# Reading a nanobody interface with EspH

The target is the ESX-1 secretion-associated protein EspH from Mycobacterium.

Target sequence: MDNVADLDAVHDYHGHEAVDDDFVFDASDAVDATDEEQTPVIQAINPPGTVAVTAYLGGSVAHVDLDPKVTTLTESQLAEEIRVVAGVAAKRASAVVHVGVVNMFVEQGMDLRDARDFVETNMPFATPDQADEADLALIARHSEPED

Starting nanobody, numbered sequentially along the chain: QVQLVESGGGLVQAGGSLRLSCAASGNISNIILMGWYRQTPGSQRELVATIASGSSGFAGNTNYVDSVKGRFTISGDNAKNTVYLQMSSLKPEDTAVYYCNLKKLNINVVVVYDYWGQGTQVTVSS

In silico complex, binder last:
Amino acid sequence: MDNVADLDAVHDYHGHEAVDDDFVFDASDAVDATDEEQTPVIQAINPPGTVAVTAYLGGSVAHVDLDPKVTTLTESQLAEEIRVVAGVAAKRASAVVHVGVVNMFVEQGMDLRDARDFVETNMPFATPDQADEADLALIARHSEPED
Amino acid sequence: QVQLVESGGGLVQAGGSLRLSCAASGNISNIILMGWYRQTPGSQRELVATIASGSSGFAGNTNYVDSVKGRFTISGDNAKNTVYLQMSSLKPEDTAVYYCNLKKLNINVVVVYDYWGQGTQVTVSS
């Protein structure tokens, strides 16, 4: 069993629809021999629930979901909101990788503190604390008591 | 696909020194650990030394099995994607086939893949 923190990993739904698969087994998907169902993703959602960004663990965007209420935003405002939410998703994904790599070093005999220090110092992955900070900043962005 | 090419093994007298090299080539993105293992006939493969790799290449964070501490040194050359094992004060019990290992992270699934070299024989005579 993997002990990777499963904060809010969001599975891509997949449509298991095979229309032209009349008996021709599965040779029809020879182009993509990968098992896409095992590609984990991380989703971030802004507090109003109007923008959700799903990212792969490497940080690239898998898809963006918008609620119709986003039409109350200007184009500029919407673009910025998507950028911010995507940044949070990427940072959370990076933190998952961070924990996984730390665990790998520990399995290879490195002391846990040393493994954390090494990964934090020498690798480009966000720490879990940095991901938490990004989450809090997103919440604060929508909790401003201004007028 | 990663390829590992080991060199530097051979026959040496007790108290002598050898330097093993392992050059990595192919799809070498996301290397996180390289190291050396050794095996004698009838035994399990034993870790000897590892060196961790970061964004800027090998960063000098190393780990050794107790029996070689102070005698063996692992190091890396980032430009050549090559790892070395400097072995000093060699003893007959260091006689083994030495294997290079490379661990590569598939970041999209947080899975570590192992790659192994063919092995190089080190023989330490009395």
């Amino acid at each position: 069993m993997d002990n990777v923190a499963d904060l809010d990993a969001v599975h891509d739904y997949h449509g298991h629809e095979a229309v032209d698969d009349d008996f021709v087994f599965d040779a029809s998907d020879a182009v993509d021999a990968t098992d896409e169902e095992q590609t984990p993703v991380i989703q971030a959602i802004n507090p109003p629930g109007t923008v959700a960004v799903t990212a792969y663990l490497g940080g690239s965007v898998a898809h963006v979901d918008l609620d119709p209420k986003v039409t109350t935003l200007t184009e500029s405002q919407l673009a910025e909101e998507i950028r911010v939410v995507a940044g949070v998703a990427a940072k959370r994904a990076s933190a998952v990788v961070h924990v996984g790599v730390v665990n790998m070093f520990v399995e290879q005999g490195m002391d846990l503190r040393d493994a954390r220090d090494f990964v934090e110092t020498n690798m480009p992955f966000a720490t879990p604390d940095q991901a938490d900070e990004a989450d809090l900043a997103l919440i604060a962005r929508h909790s401003e008591p201004e007028d | 696909q990663v390829q590992l090419v080991e060199s530097g093994g051979g026959l040496v007298q007790a108290g002598g020194s050898l330097r093993l090299s392992c050059a990595a080539s192919g799809n070498i993105s996301n290397i996180i650990l390289m190291g050396w293992y050794r095996q004698t006939p009838g035994s399990q493969r034993e870790l000897v030394a590892t060196i961790a790799s970061g964004s800027s290449g090998f960063a000098g964070n190393t780990n050794y099995v107790d029996s070689v501490k102070g005698r063996f040194t692992i190091s890396g050359d980032n430009a050549k994607n090559t790892v070395y094992l400097q072995m000093s004060s060699l003893k007959p019990e260091d006689t083994a086939v030495y294997y290079c290992n490379l661990k590569k992270l598939n970041i999209n699934v947080v899975v570590v893949y192992d790659y192994w070299g063919q092995g190089t024989q080190v023989t330490v005579s009395s």

All structures and binding outcomes here are computed rather than measured, so read each as a prediction.

## CDR2

Q: Is binding to EspH preserved in the nanobody's S53->V variant?

A: Preserved and greatly improved, the prediction says, so this becomes the working design. Serine and valine both only graze target F118 and M123, and the binder shifts position. A nonpolar side chain may suit these greasy neighbors better than a hydroxyl, though the contacts hardly explain so large a gain.

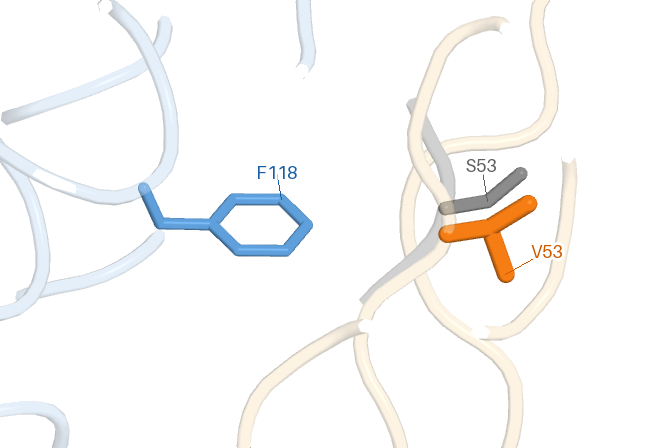
S53->V near target F118, with the old side chain gray, the new one orange and the target blue. Here and below, any dashes link polar atoms that lie close in one sampled model; the discussion ignores those that don't recur across predictions.

Q: Does the S56->R variant outperform the working design?

A: It is predicted to, and R56 is kept. The binder settles differently, but neither residue holds a lasting contact with EspH, leaving the gain unexplained.

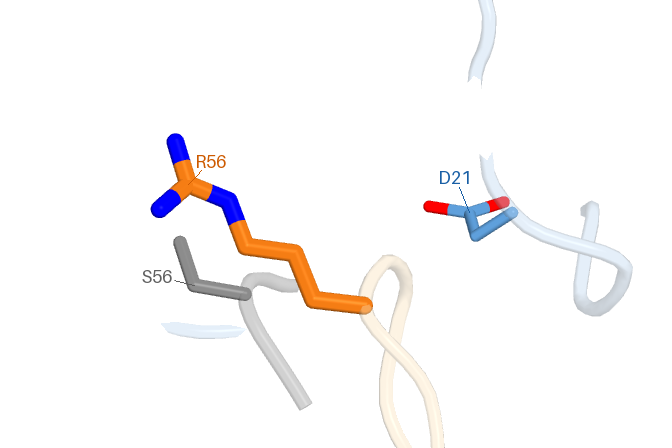
S56->R with target D21.

Q: Is S55->P an upgrade or a downgrade?

A: A large predicted downgrade, and it is dropped. Binder S55 hydrogen-bonds to target N122, backbone to backbone; proline instead rests against target F25 and P124 in a shifted arrangement. Proline lacks an amide hydrogen and restricts the backbone, which may be costly in the loop as it stands.

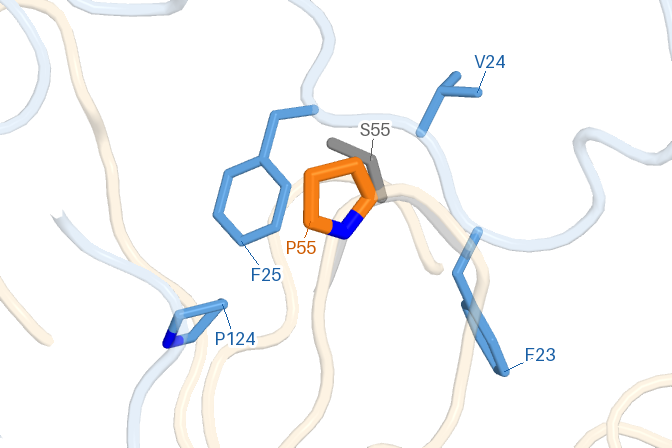
S55->P with target F23, V24, F25 and P124, the old binder overlaid on the new pose.

## The loops facing the target's acidic stretch

Q: Does binding survive V53->P, F58->R, N106->T and Y113->R intact?

A: No, predicted binding weakens sharply, and the set is discarded. Binder V53 now leans on target F23, F58 brushes the same ring, N106 skims target D32 and A33, and Y113 has no regular partner. The variant cannot be placed reliably, so its contacts are unknown.

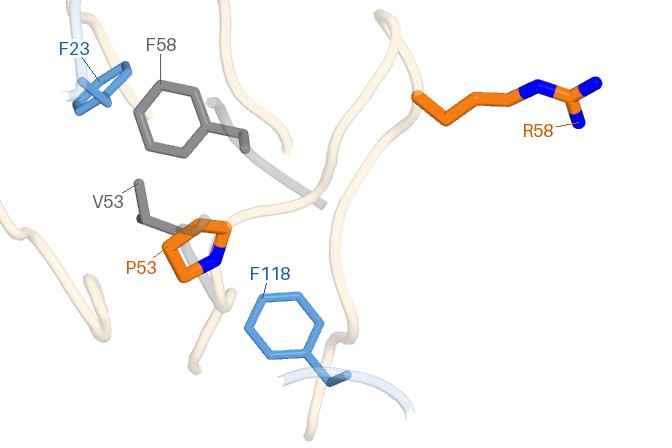
V53->P and F58->R overlaid on the earlier pose, with target F23 and F118.

Q: Can a variant with S29->D, N30->S, Y113->N and Y115->N out-bind the working design?

A: No, it is predicted to fall short and is set aside. Binder S29 hydrogen-bonds to target D29, while N30 bonds to the backbone of target V24 and D26 and lies against F25. Of the tyrosines, only Y115 reaches EspH, faintly, at D32. No replacement keeps a stable contact, although the shifted binder's I107 meets target G58. Lost hydrogen bonds and repulsion between aspartates are plausible causes.

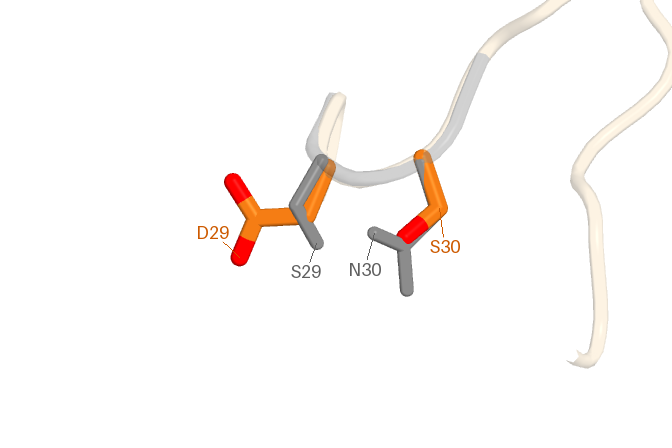
N30->S and S29->D, the old binder overlaid on the new pose, with no target residue close enough to draw.

Q: Is binding preserved in the K104->S variant?

A: No, it is predicted to be greatly reduced, so K104 stays. The lysine forms a salt bridge with target D29. Short, neutral serine finds no partner and the binder moves, suggesting that the charge pair helps position CDR3.

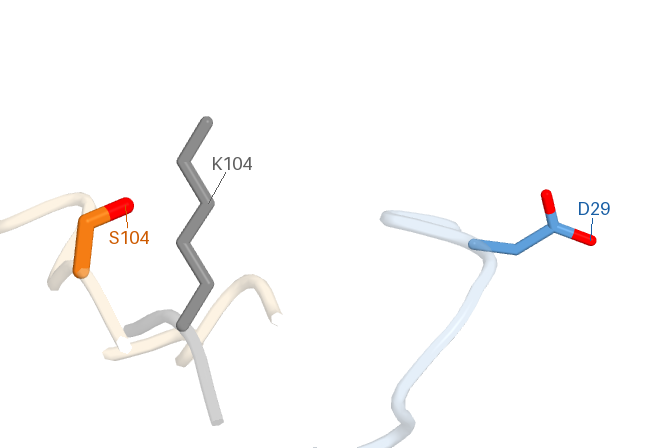
K104->S with target D29.

Q: Is it fair to say that N108->D outperforms the working design?

A: No, it underperforms in the prediction and is rejected. Binder N108 hydrogen-bonds to the backbone of target A27 and G58; after a shift, aspartate merely brushes target P40, L57 and G58. Asparagine's side chain can donate hydrogen bonds to backbone carbonyls and aspartate's cannot, which may explain the loss.

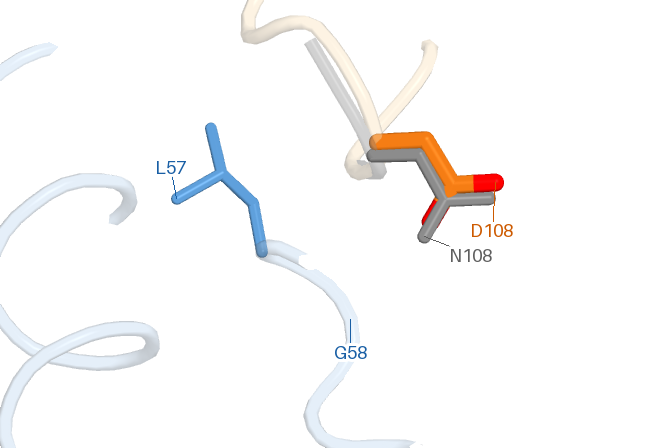
N108->D with target L57 and G58, the old binder overlaid on the new pose.

Q: Are I28->V, G54->A, K104->P and Y113->M together an upgrade or a downgrade?

A: A steep predicted downgrade, and none is kept. Beforehand, binder I28 sits against target D22, G54 skims target F23, F25, F118 and N122, K104 pairs with target D29, and Y113 is unengaged. No trustworthy complex emerges afterward. Losing the lysine is a reasonable suspect, given K104->S.

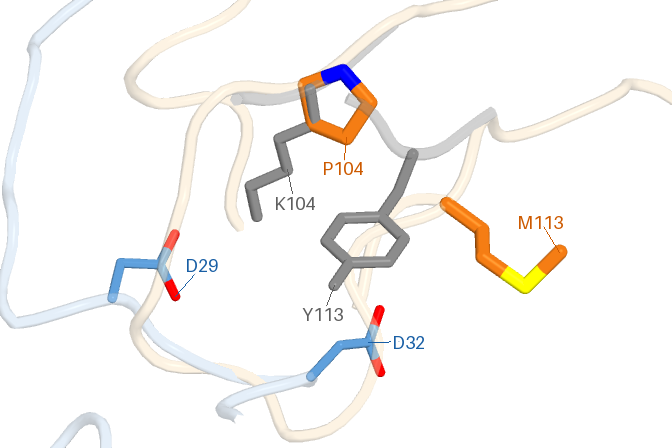
Y113->M and K104->P overlaid on the earlier pose, with target D29 and D32.

Q: Does binding survive N30->I, R56->F, G57->E and V109->N intact?

A: No, modeled binding is far weaker, and the working design stands. Binder N30 holds the target backbone at V24 and D26, V109 presses on target P40, G57 grazes target F23, and R56 has no fixed partner. The variant's placement is uncertain, but swapping polar and nonpolar character at positions 30 and 109 may spoil those contacts.

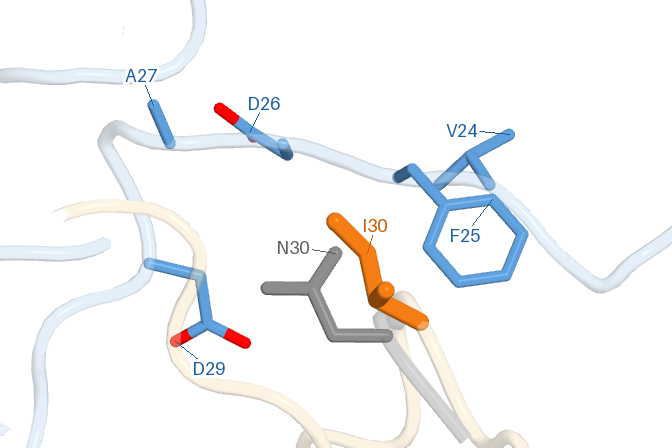
N30->I overlaid on the earlier pose, with target V24, F25, D26, A27 and D29.

Q: Can the R56->H variant out-bind the working design?

A: No, the prediction is roughly a tie, and R56 remains. Neither residue engages EspH consistently, and the binder shifts so that V109 leaves target P40. Since histidine is mostly neutral, a full positive charge at 56 seems unnecessary.

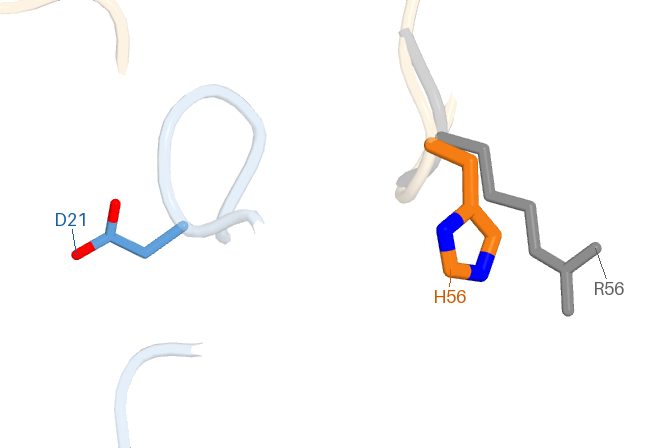
R56->H with target D21.

## The hydrophobic face and its rim

Q: Is binding preserved with I28->L, I32->M, A52->Y and K103->H?

A: No, it drops heavily in the prediction, and all four are discarded. As the binder shifts, position 28 loses target D22, position 32 trades target F25 and M123 for M104 and F105, and position 103 loosens against target Q108. Y52 keeps alanine's partners, target F105 and F118, and adds M110. Its bulk may displace its neighbors, but this round cannot isolate that.

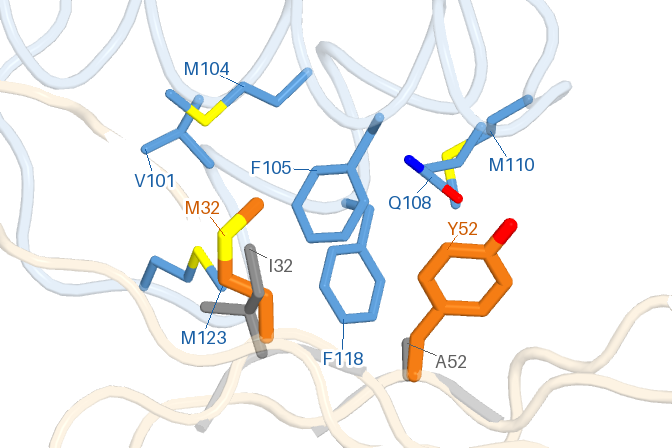
I32->M and A52->Y with target M104, F105, M110, F118 and M123, the old binder overlaid on the new pose.

Q: Does V53->P alone outperform the working design?

A: No, it is predicted to underperform badly, so V53 stays. Valine nestles against target F23, whereas the proline variant has no dependable placement, perhaps because CDR2 is distorted. This mutation could by itself account for the earlier loss in the set containing it.

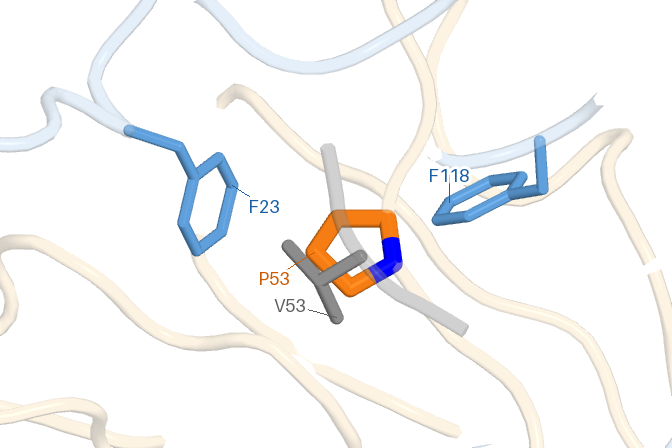
V53->P overlaid on the earlier pose, with target F23 and F118.

Q: Are L33->I, G54->S, S55->P and V109->R together an upgrade or a downgrade?

A: A predicted upgrade, and all four enter the working design. Binder I33 retains target F105 and Q108, and S54 firms up glycine's glancing contact with target N122. P55 gives up bonding to N122 and lies on target F25, while R109 exchanges target P40 for light contact with D35, Q38 and T39. The shifted binder also brings I28 and N81 onto target F23, and N61 onto target M110.

Recall that S55->P alone is strongly unfavorable. S54 may compensate beside N122, but no single mutation can claim the credit.

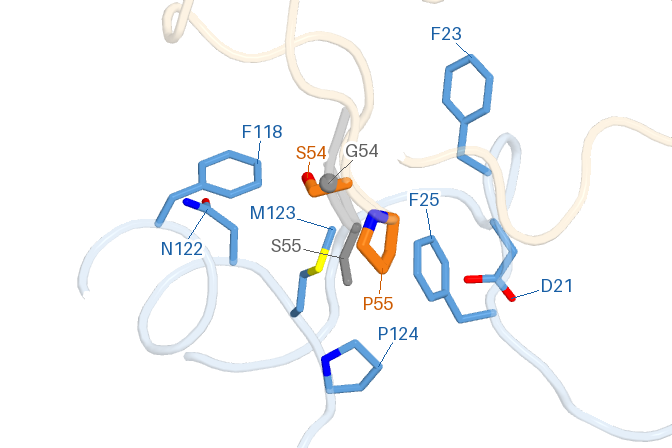
S55->P and G54->S with target F23, F25, F118, N122 and P124.

Q: Does binding survive I31->M, F58->L, L105->I and V111->M intact?

A: No, it is predicted to weaken severely, and the set is dropped. Binder I31 and F58 both lie against target F23, L105 fits among target V101, M104 and F125, and V111 grazes M104. The variant cannot be positioned with confidence. Every replacement is still hydrophobic, so shape probably matters too.

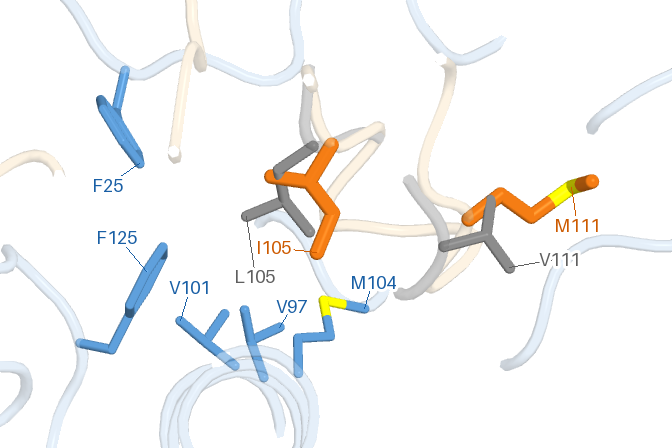
L105->I and V111->M overlaid on the earlier pose, with target V97, V101, M104 and F125.

Q: Can a variant with N30->Q, P55->W, G57->L and N108->M out-bind the working design?

A: No, its predicted binding falls far short, and it is rejected. Q30 loses the bonds to target V24 and D26, W55 leaves target F25 for P124 and F125, and L57 loses a faint touch on target F23. M108 meets target Y56 in place of V31 and the G58 backbone. Binder S54 gains a hydrogen bond to target N122, but I28, I31 and I32 lose their hold on target F23 or F25. The larger side chains may together dislodge CDR1.

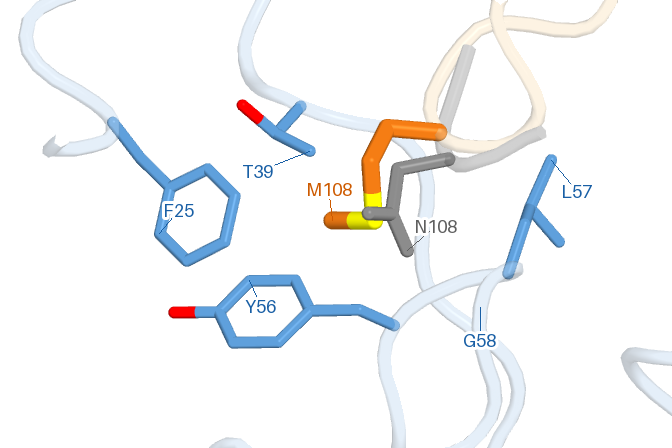
N108->M with target Y56, L57 and G58, the old binder overlaid on the new pose.

Q: Is binding preserved in the I33->T variant?

A: No, it is much reduced in the model, so I33 stays. Threonine keeps target F105 but exchanges Q108 for F118. The binder moves, separating its I28 from target F23 and its N30 from target V24 and D26. A smaller, polar residue here apparently unsettles the rest of CDR1.

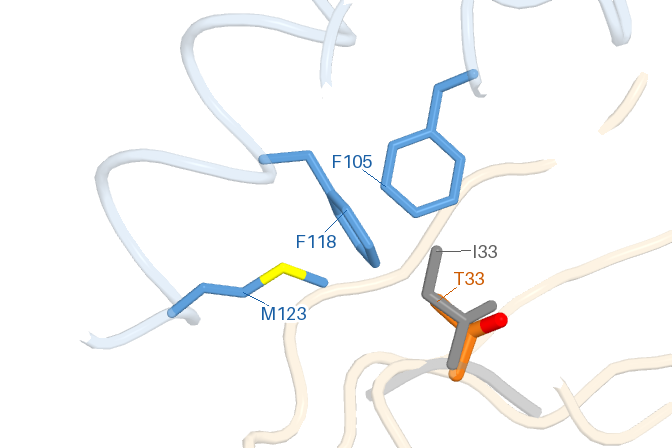
I33->T with target F105, F118 and M123, the old binder overlaid on the new pose.

Q: Does a variant with I33->V, P55->L, N108->R and V111->E outperform the working design?

A: No, it is expected to bind less well and is set aside. L55 keeps target F25, adds E17, M123 and P124, and restores the backbone bond to N122. However, V33 loses target Q108, R108 trades target V31 and G58 for Y56, and E111 no longer brushes target M104. Binder I28 and I107 also release target F23 and D26, respectively. These losses seem to outweigh the richer contacts at 55.

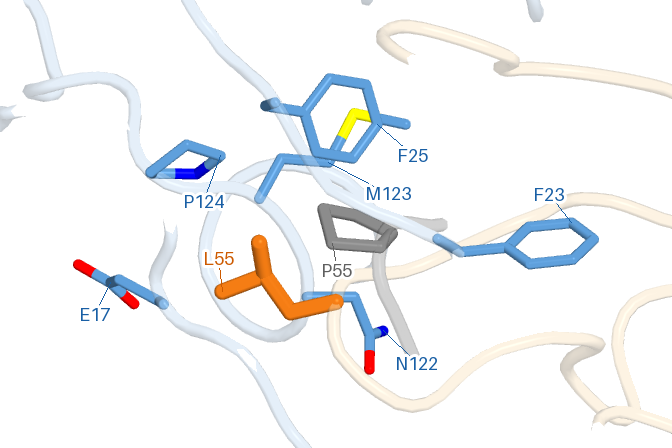
P55->L with target E17, F25, N122, M123 and P124.

Q: Is I28->Y an upgrade or a downgrade?

A: Neither; it is a predicted sideways move, and I28 remains. Tyrosine keeps target F23 and extends to D21 and D22, while binder N81 loses F23. The gain and loss may cancel.

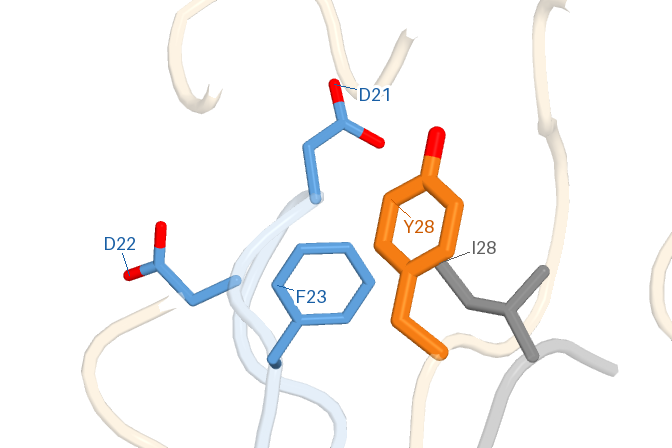
I28->Y with target D21, D22 and F23.

## The whole interface

The best design carries L33->I, S53->V, G54->S, S55->P, S56->R and V109->R. Its interface is modeled confidently, and it is predicted to bind far better than the starting nanobody.

Final sequence: QVQLVESGGGLVQAGGSLRLSCAASGNISNIIIMGWYRQTPGSQRELVATIAVSPRGFAGNTNYVDSVKGRFTISGDNAKNTVYLQMSSLKPEDTAVYYCNLKKLNINRVVVYDYWGQGTQVTVSS

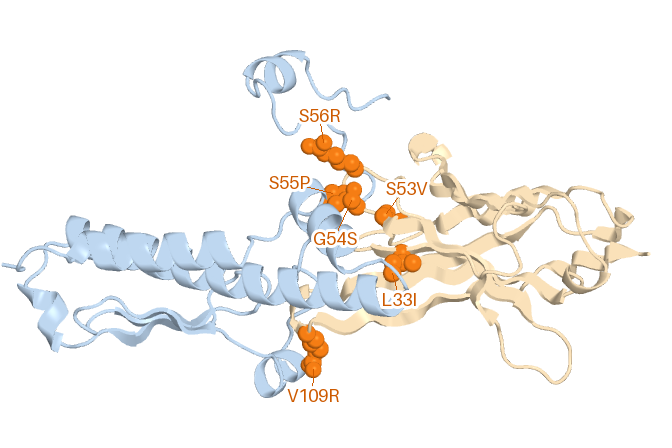
The final complex, with EspH pale blue, the binder pale orange and side chains that differ from the start as orange spheres.

The predictions favor closely fitted hydrophobic side chains. Binder I28, I31, V53 and F58 gather around target F23, and I32 and P55 cover target F25. Binder I33 and the small A52 meet target F105, while L105, I107, V110 and V112 line the target helix from V97 to M104.

They also favor specific polar partners: asparagines at binder 30 and 108 for the target backbone, and lysine at 104, although its salt bridge to target D29 is evident only in an earlier working design. Binder position 56 accepts arginine or histidine, and 28 accepts tyrosine.

The predictions argue against threonine at 33, proline at 53, serine at 104 and aspartate at 108. Proline at 55 is favored only alongside other mutations, and extra local contacts tend not to pay when CDR1 loses its hold on the target loop from F23 to D26.